# Editing a minibinder against a Clostridium HPr family phosphocarrier protein

Target, an HPr family phosphocarrier protein from Clostridium: MIQNYVKINNKTGIHAIPATMITKVAREFEARISMFKSTDYCNACVSTDILSMNLVHGDELLLVAEGYDELQAIEEMKKLIESDFGI

Starting binder: SRKRRVIRILKRELRDKFDELERAYREAGSDDPVARRQYRAARIMYREALSYLDRIERNDADDVADDAFDDLADIVLIIVDDFEGLIRRLRQ

Predicted structure:
């Protein structure tokens, strides 16, 4: 199990398209990937879970991955989540 | 154009699956706060994705690069799959 903090830098937050882009990348890994904000959490492999967290610009999340590719998963997820999503 | 036709197909798939989800949600008689939160997120997801597809269709889908267009299709299919997962949970 590996974990790291990530910050939402996208100025419009995590709306439908960014949420689904996160899920697309998460599904490329074997590791189970969870995202935590305060008492709330989601399965990164389910885009509606992510959207329901109402993640906005400046939010900080704990990203948790557990599996044989957990290191690569955390690295790629952090890059994506902290990006502007190309939107 | 071919890309425009694909967008119309994606919009139909998205709309049909969301209509099924709405029926499943209504039939479940959802008093469960978790189910209500998930359905509310799905409705927002549906409206935003449909609006995005509408914009691309109107603004000449052929101007979208091939790799960005493929990513768009994957995104829509993931949303449809997540709606299906929610439908299955509601019907249990």
């Amino acid at each position: 199990m590996i974990q790291n903090y990530v910050k939402i830098n996208n100025k419009t937050g995590i709306h439908a398209i960014p949420a689904t882009m996160i899920t697309k990348v998460a599904r490329e890994f074997e590791a189970r990937i969870s995202m935590f904000k305060s008492t709330d959490y989601c399965n990164a492999c389910v885009s509606t879970d992510i959207l329901s967290m109402n993640l906005v610009h400046g939010d900080e999340l704990l990203l948790v991955a557990e599996g044989y590719d957990e290191l690569q998963a955390i690295e790629e997820m952090k890059k994506l989540i902290e990006s502007d999503f190309g939107i | 154009s071919r890309k425009r036709r694909v967008i119309r197909i994606l919009k139909r798939e998205l709309r049909d699956k969301f209509d099924e989800l709405e029926r499943a949600y209504r039939e479940a008689g959802s008093d469960d706060p978790v189910a209500r939160r998930q359905y509310r997120a799905a409705r927002i997801m549906y409206r935003e994705a449909l609006s995005y597809l509408d914009r691309i269709e109107r603004n000449d889908a052929d101007d979208v690069a091939d790799d960005a267009f493929d990513d768009l299709a994957d995104i829509v299919l993931i949303i449809v799959d997540d709606f299906e997962g929610l439908i299955r949970r509601l019907r249990q």

All structures and effects on binding described here are computed predictions rather than measurements.

## Trial 1: Arg37Phe

Arg37, on binder helix 2, forms a salt bridge with target Asp40 and hydrogen bonds with target Ser52. With Arg37Phe, the modelled complex seems more loosely bound, so the starting design remains the parent. The binder docks differently and Phe37 finds no lasting partner, probably because its ring cannot replace those polar bonds.

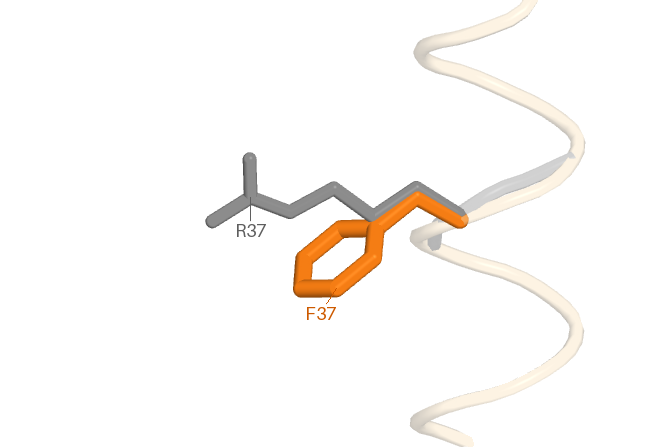
Arg37Phe with the old binder overlaid on the new pose; close-ups show old side chains gray, new ones orange and target residues blue, though none is near enough here. The close-ups each come from a single predicted structure, whose polar contacts are dashed; only those that persist from model to model count as bonds in the text.

## Trial 2: Met45Leu

Met45, on binder helix 2, nestles among target Ala16, Ser47, Thr48 and Leu51. The predicted verdict on Met45Leu is strongly detrimental, and the edit is dropped. No reliable binding arrangement emerges, suggesting that branched leucine cannot fit where the longer, flexible methionine does.

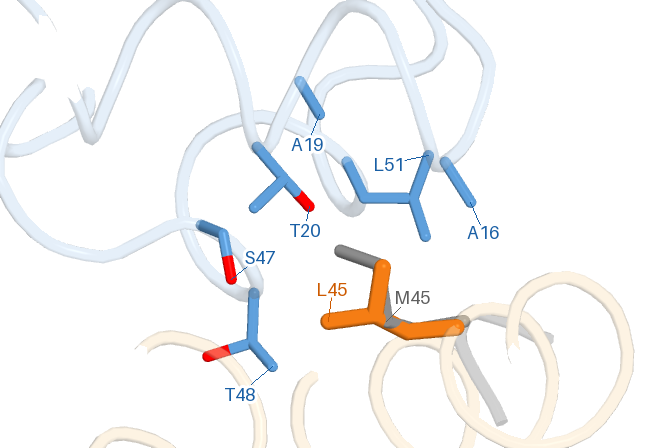
Met45Leu among target Ala16, Ser47, Thr48 and Leu51.

## Trial 3: Arg37Thr/Asp81Glu

Binder Arg37 holds target Asp40 and Ser52, while Asp81 on binder helix 3 pairs with target Arg27. If both edits are introduced, the prediction is severe impairment, so neither is kept. The binder's placement becomes uncertain. Threonine lacks arginine's reach and charge, but this trial cannot separate the two edits.

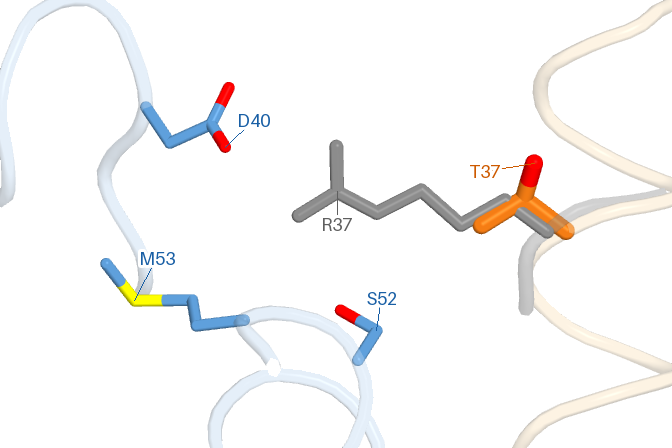
Arg37Thr with target Asp40, Ser52 and Met53.

## Trial 4: Ile79Asp

Ile79, on binder helix 3, rests against target Thr20. Modelling suggests that with Ile79Asp the binder loses much of its affinity, and the parent stands. No convincing complex forms, plausibly because burying a carboxylate in place of a hydrocarbon is costly.

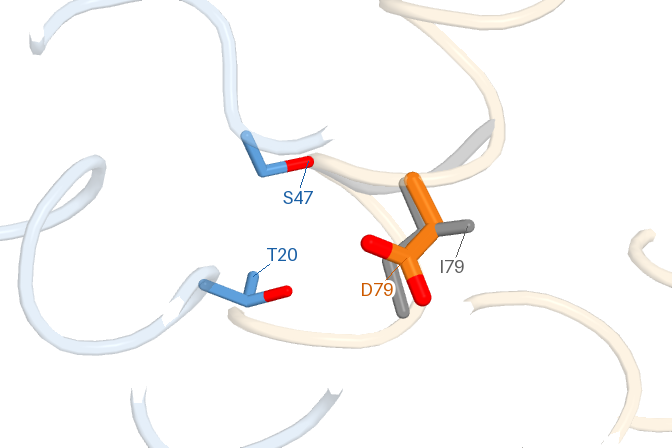
Ile79Asp laid onto the parent's pose, with target Thr20 and Ser47.

## Trial 5: Asp81Met

Binder Asp81 makes a salt bridge to target Arg27. With Asp81Met, the predicted complex seems looser, and the edit is set aside. Met81 lies against target Ile17 and Thr20 in a different pose, so the lost charge pair may help orient the helix.

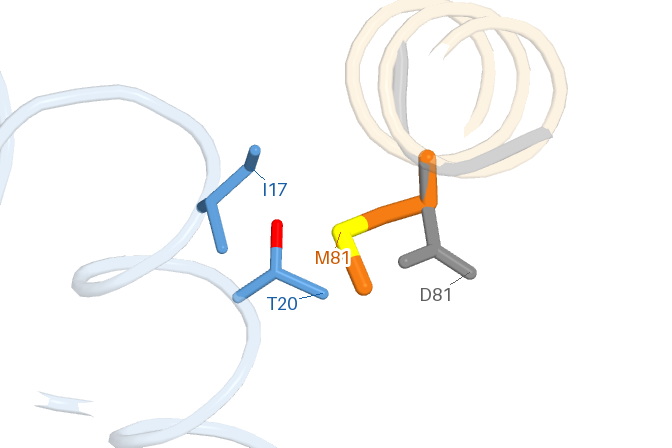
Asp81Met near target Ile17 and Thr20, with the old binder overlaid on the new pose.

## Trial 6: Glu48Asp

Glu48, on binder helix 2, leans on target Ala16 and hydrogen-bonds to its backbone. Glu48Asp is computed to be highly detrimental and is discarded. The binder cannot be placed with confidence. Aspartate keeps the charge but is one methylene shorter, which points to reach as the problem.

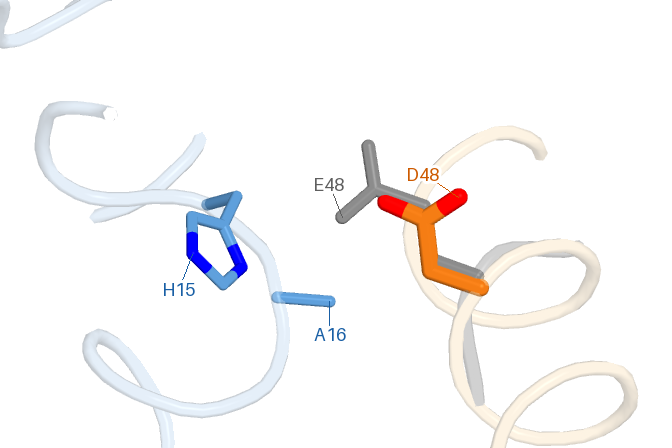
Glu48Asp with target His15 and Ala16.

## Trial 7: Ala49Val

Ala49, on binder helix 2, has no consistent contact with the target. If Ala49Val is introduced, predicted binding improves, and this variant becomes the parent. Val49 grazes target Ala16 and Ile17, and binder Asp74 gains a salt bridge to target Lys24. The added bulk may fill a little space or settle the helices slightly differently.

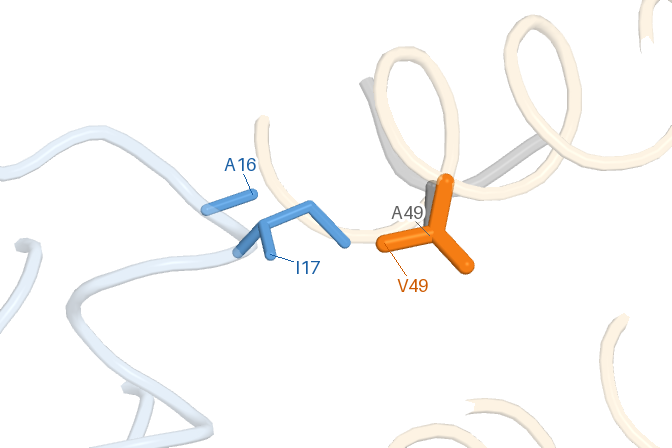
Ala49Val beside target Ala16 and Ile17.

## Trial 8: Arg37Phe

In the Val49 parent, binder Arg37 still engages target Asp40 and Ser52. Modelling suggests a large loss of affinity upon Arg37Phe, so arginine stays. As in trial 1, the pose changes and the ring has no stable contact, consistent with a need for polar bonds here.

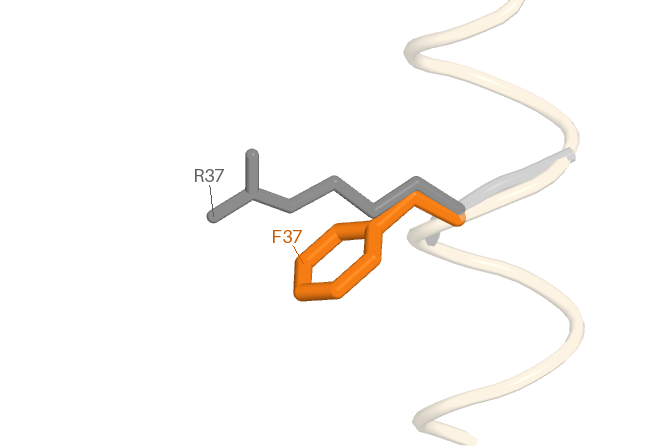
Arg37Phe with the old binder overlaid on the new pose and no target residue near enough to draw.

## Trial 9: Ala42His

Ala42, on binder helix 2, just brushes target Thr48. With Ala42His, the modelled complex seems far more loosely bound, and the edit is dropped. There is no dependable pose, perhaps because an imidazole ring needs more room than this spot offers.

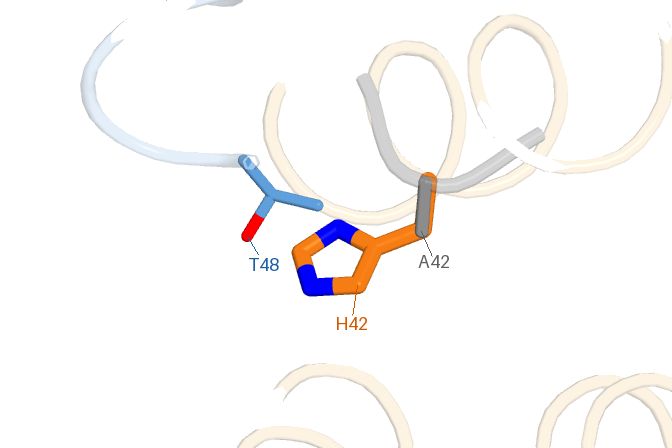
Ala42His next to target Thr48.

## Trial 10: Asp82His

Asp82, on binder helix 3, pairs with target Arg27, touches target Val46 and hydrogen-bonds to the backbone and side chain of target Ser47. The computed verdict on Asp82His is strongly detrimental, so aspartate stays. Docking becomes uncertain, probably because bulkier, mostly neutral histidine cannot reproduce the carboxylate's network.

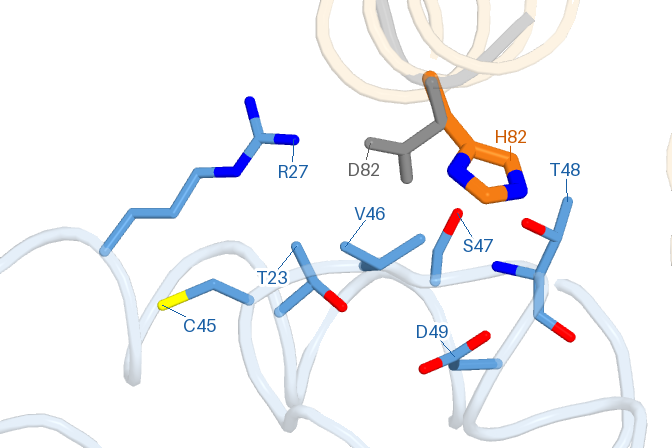
Asp82His laid onto the parent's pose, with target residues including Arg27, Val46 and Ser47.

## Trial 11: Glu48Gln

Binder Glu48 sits against target Ala16 and bonds to its backbone. If Glu48Gln is introduced, the expected result is improved binding, and the edit joins the parent. Gln48 makes the same contacts, so they do not explain the gain. A neutral amide of similar length may be cheaper to remove from water.

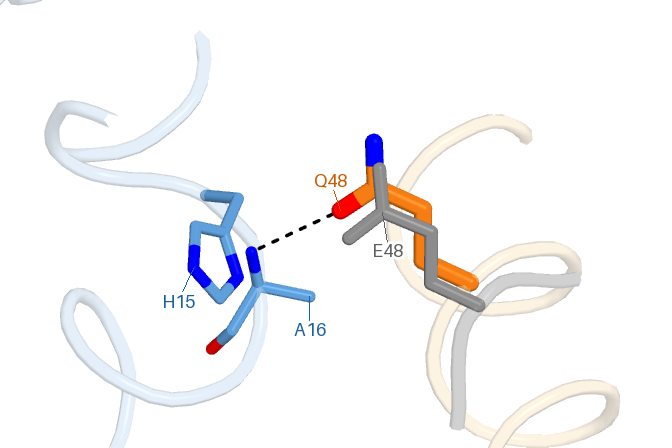
Glu48Gln with target His15 and Ala16.

## Trial 12: Arg37Pro/Ala41Met/Ile78Ala

On binder helix 2, Arg37 bonds to target Asp40 and Ser52, and Ala41 meets target Thr48 and Ser52. Ile78, on binder helix 3, lies across target Thr20, Thr23 and Lys24. Modelling suggests that the three edits together cost a great deal of affinity, and none is kept. The binder shifts, leaving all three new residues without steady partners. Proline may distort the helix, methionine may crowd the interface and alanine may leave a gap, but their shares are unknown.

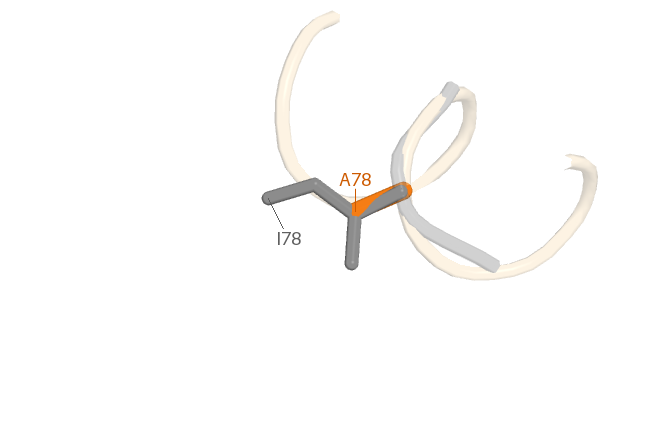
Ile78Ala with the old binder overlaid on the new pose and no target residue within drawing range.

## Trial 13: Gln48Asp

Binder Gln48 hydrogen-bonds to the backbone of target Ala16. With Gln48Asp, the predicted complex seems much looser, so glutamine stays. Asp48 loses the bond and only skims target Ala16. Since glutamate and glutamine both make that bond, length appears to be what it requires.

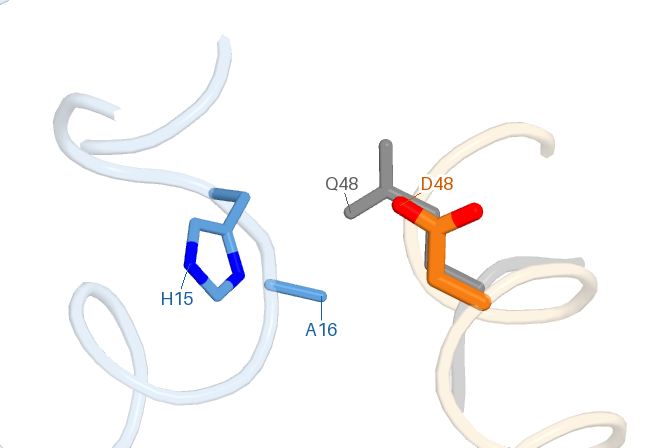
Gln48Asp with target His15 and Ala16.

## Trial 14: Ile44Arg/Asp71Leu/Ile75Leu

Ile44, on binder helix 2, touches target Leu51. On binder helix 3, Asp71 forms a salt bridge with target Lys24, and Ile75 contacts target Ile17 and Thr20. The combination is predicted to be beneficial and becomes the parent.

Arg44 still rests on target Leu51 and adds hydrogen bonds to its backbone and to target Asn54. Leu71 trades the salt bridge for packing against target Lys24, and Leu75 adds target Met21 and Lys24 to its neighbours. Binder Tyr52 loses contact with target Ile17. The new bonds and broader nonpolar contact may outweigh the losses, though no single edit can be credited.

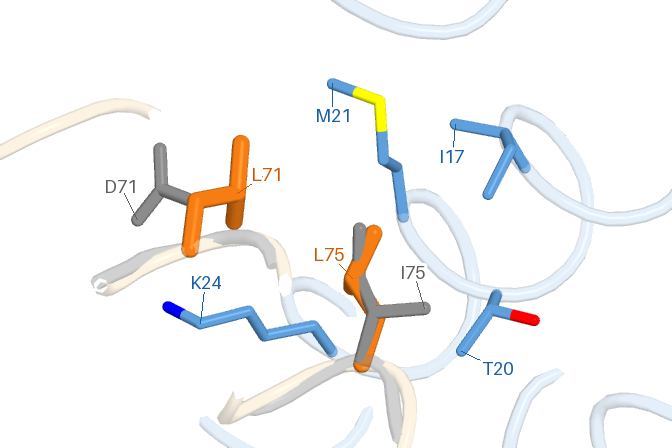
Asp71Leu/Ile75Leu with target Ile17, Thr20, Met21 and Lys24.

## Trial 15: Leu75Tyr/Phe83Tyr

On binder helix 3, Leu75 covers target Ile17, Thr20, Met21 and Lys24, and Phe83 rests on target Thr48. If both become tyrosine, the prediction is severe impairment, and the parent is retained. The pose changes and neither tyrosine holds a contact. Larger, hydroxyl-bearing side chains may fit poorly at either site or both.

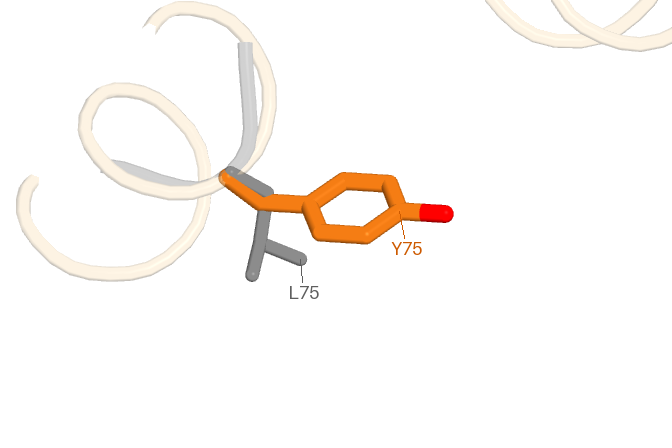
Leu75Tyr with the old binder overlaid on the new pose and no target residue close enough to show.

## Trial 16: Ala41Met

Binder Ala41 lies against target Ser52. Modelling suggests that affinity falls sharply upon Ala41Met alone, so alanine stays. The binder docks another way, with Met41 making no persistent contact. Helix 2 probably approaches the target too closely here for a long side chain.

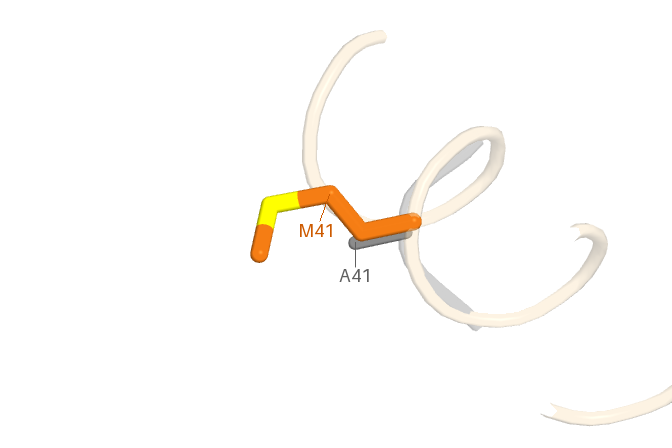
Ala41Met with the old binder overlaid on the new pose and no target residue in range.

## Trial 17: Phe83Tyr

Binder Phe83 presses against target Thr48. With Phe83Tyr alone, the modelled complex seems far more loosely bound, and the edit is rejected. The pose changes and Tyr83 has no stable partner, perhaps because its hydroxyl lacks room or a hydrogen bond in the original arrangement. This could account for trial 15, leaving the effect of Leu75Tyr unresolved.

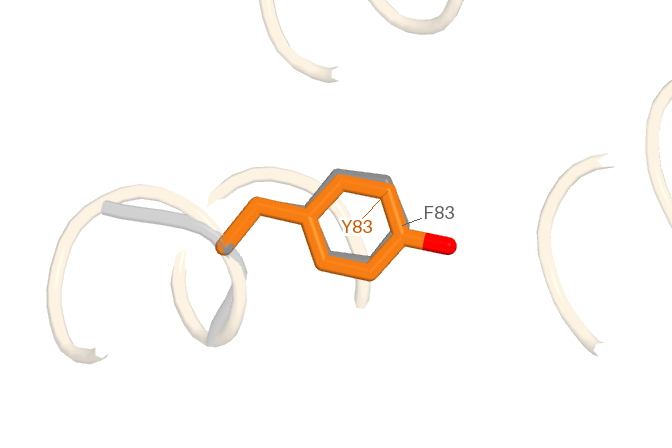
Phe83Tyr with the old binder overlaid on the new pose and no target residue near enough to draw.

## Trial 18: Ile9Arg/Gln38Arg

Ile9, on binder helix 1, makes no regular target contact, while Gln38 on binder helix 2 lightly touches target Asp49. The computed verdict on the pair is beneficial, and both enter the parent. Arg9 stays off the interface and Arg38 only grazes target Asp49, so contacts do not explain the gain. Longer-range attraction to that aspartate is possible, but neither edit is tested alone.

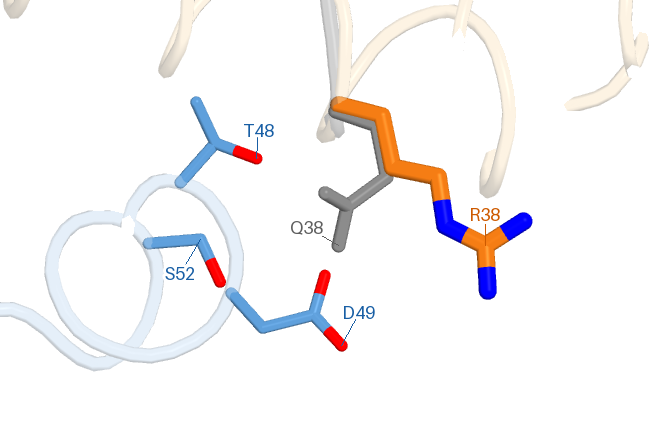
Gln38Arg with target Thr48, Asp49 and Ser52.

## Trial 19: Asp74Ser

Asp74, on binder helix 3, lies against target Lys24, without a salt bridge in this parent. If Asp74Ser is introduced, predicted binding is essentially unchanged, and the parent keeps aspartate. Ser74 makes only glancing contact with the lysine, suggesting that this position contributes little here.

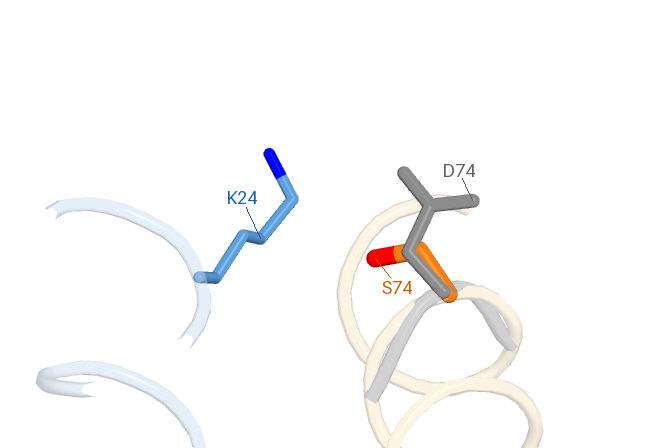
Asp74Ser beside target Lys24.

## Ile9Arg/Gln38Arg/Ile44Arg/Glu48Gln/Ala49Val/Asp71Leu/Ile75Leu

The best design is the trial 18 variant, which also carries the edits of trials 7, 11 and 14. It is predicted to bind far better than the starting binder, through a confidently modelled interface.

Final binder: SRKRRVIRRLKRELRDKFDELERAYREAGSDDPVARRRYRAARRMYRQVLSYLDRIERNDADDVADDAFDLLADLVLIIVDDFEGLIRRLRQ

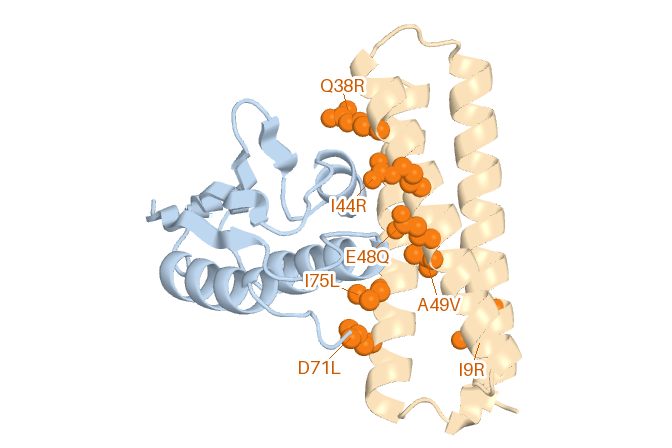
The final complex, with the target pale blue, the binder pale orange and side chains that differ from the start as orange spheres.

## What this target wants from a binder

On binder helix 2, the predictions favor arginine at 37 for target Asp40 and Ser52, small residues at 41 and 42, and methionine at 45 between target Ala16 and Leu51. Binder position 48 needs to reach the backbone of target Ala16, with glutamine preferred to glutamate, and valine is favored over alanine at 49.

On binder helix 3, they favor aliphatic side chains at 75, 78 and 79 along target Thr20 to Lys24, aspartates at 81 and 82 for target Arg27 and Ser47, and phenylalanine at 83 against target Thr48. Binder Arg44, Leu71 and Leu75 are supported only as a group, as are Arg9 and Arg38, while position 74 tolerates serine.

The predictions argue against removing the binder's charges at 37, 81 or 82, enlarging 41 or 42, placing leucine at 45, shortening 48, or adding a carboxylate at 79 or a hydroxyl at 83.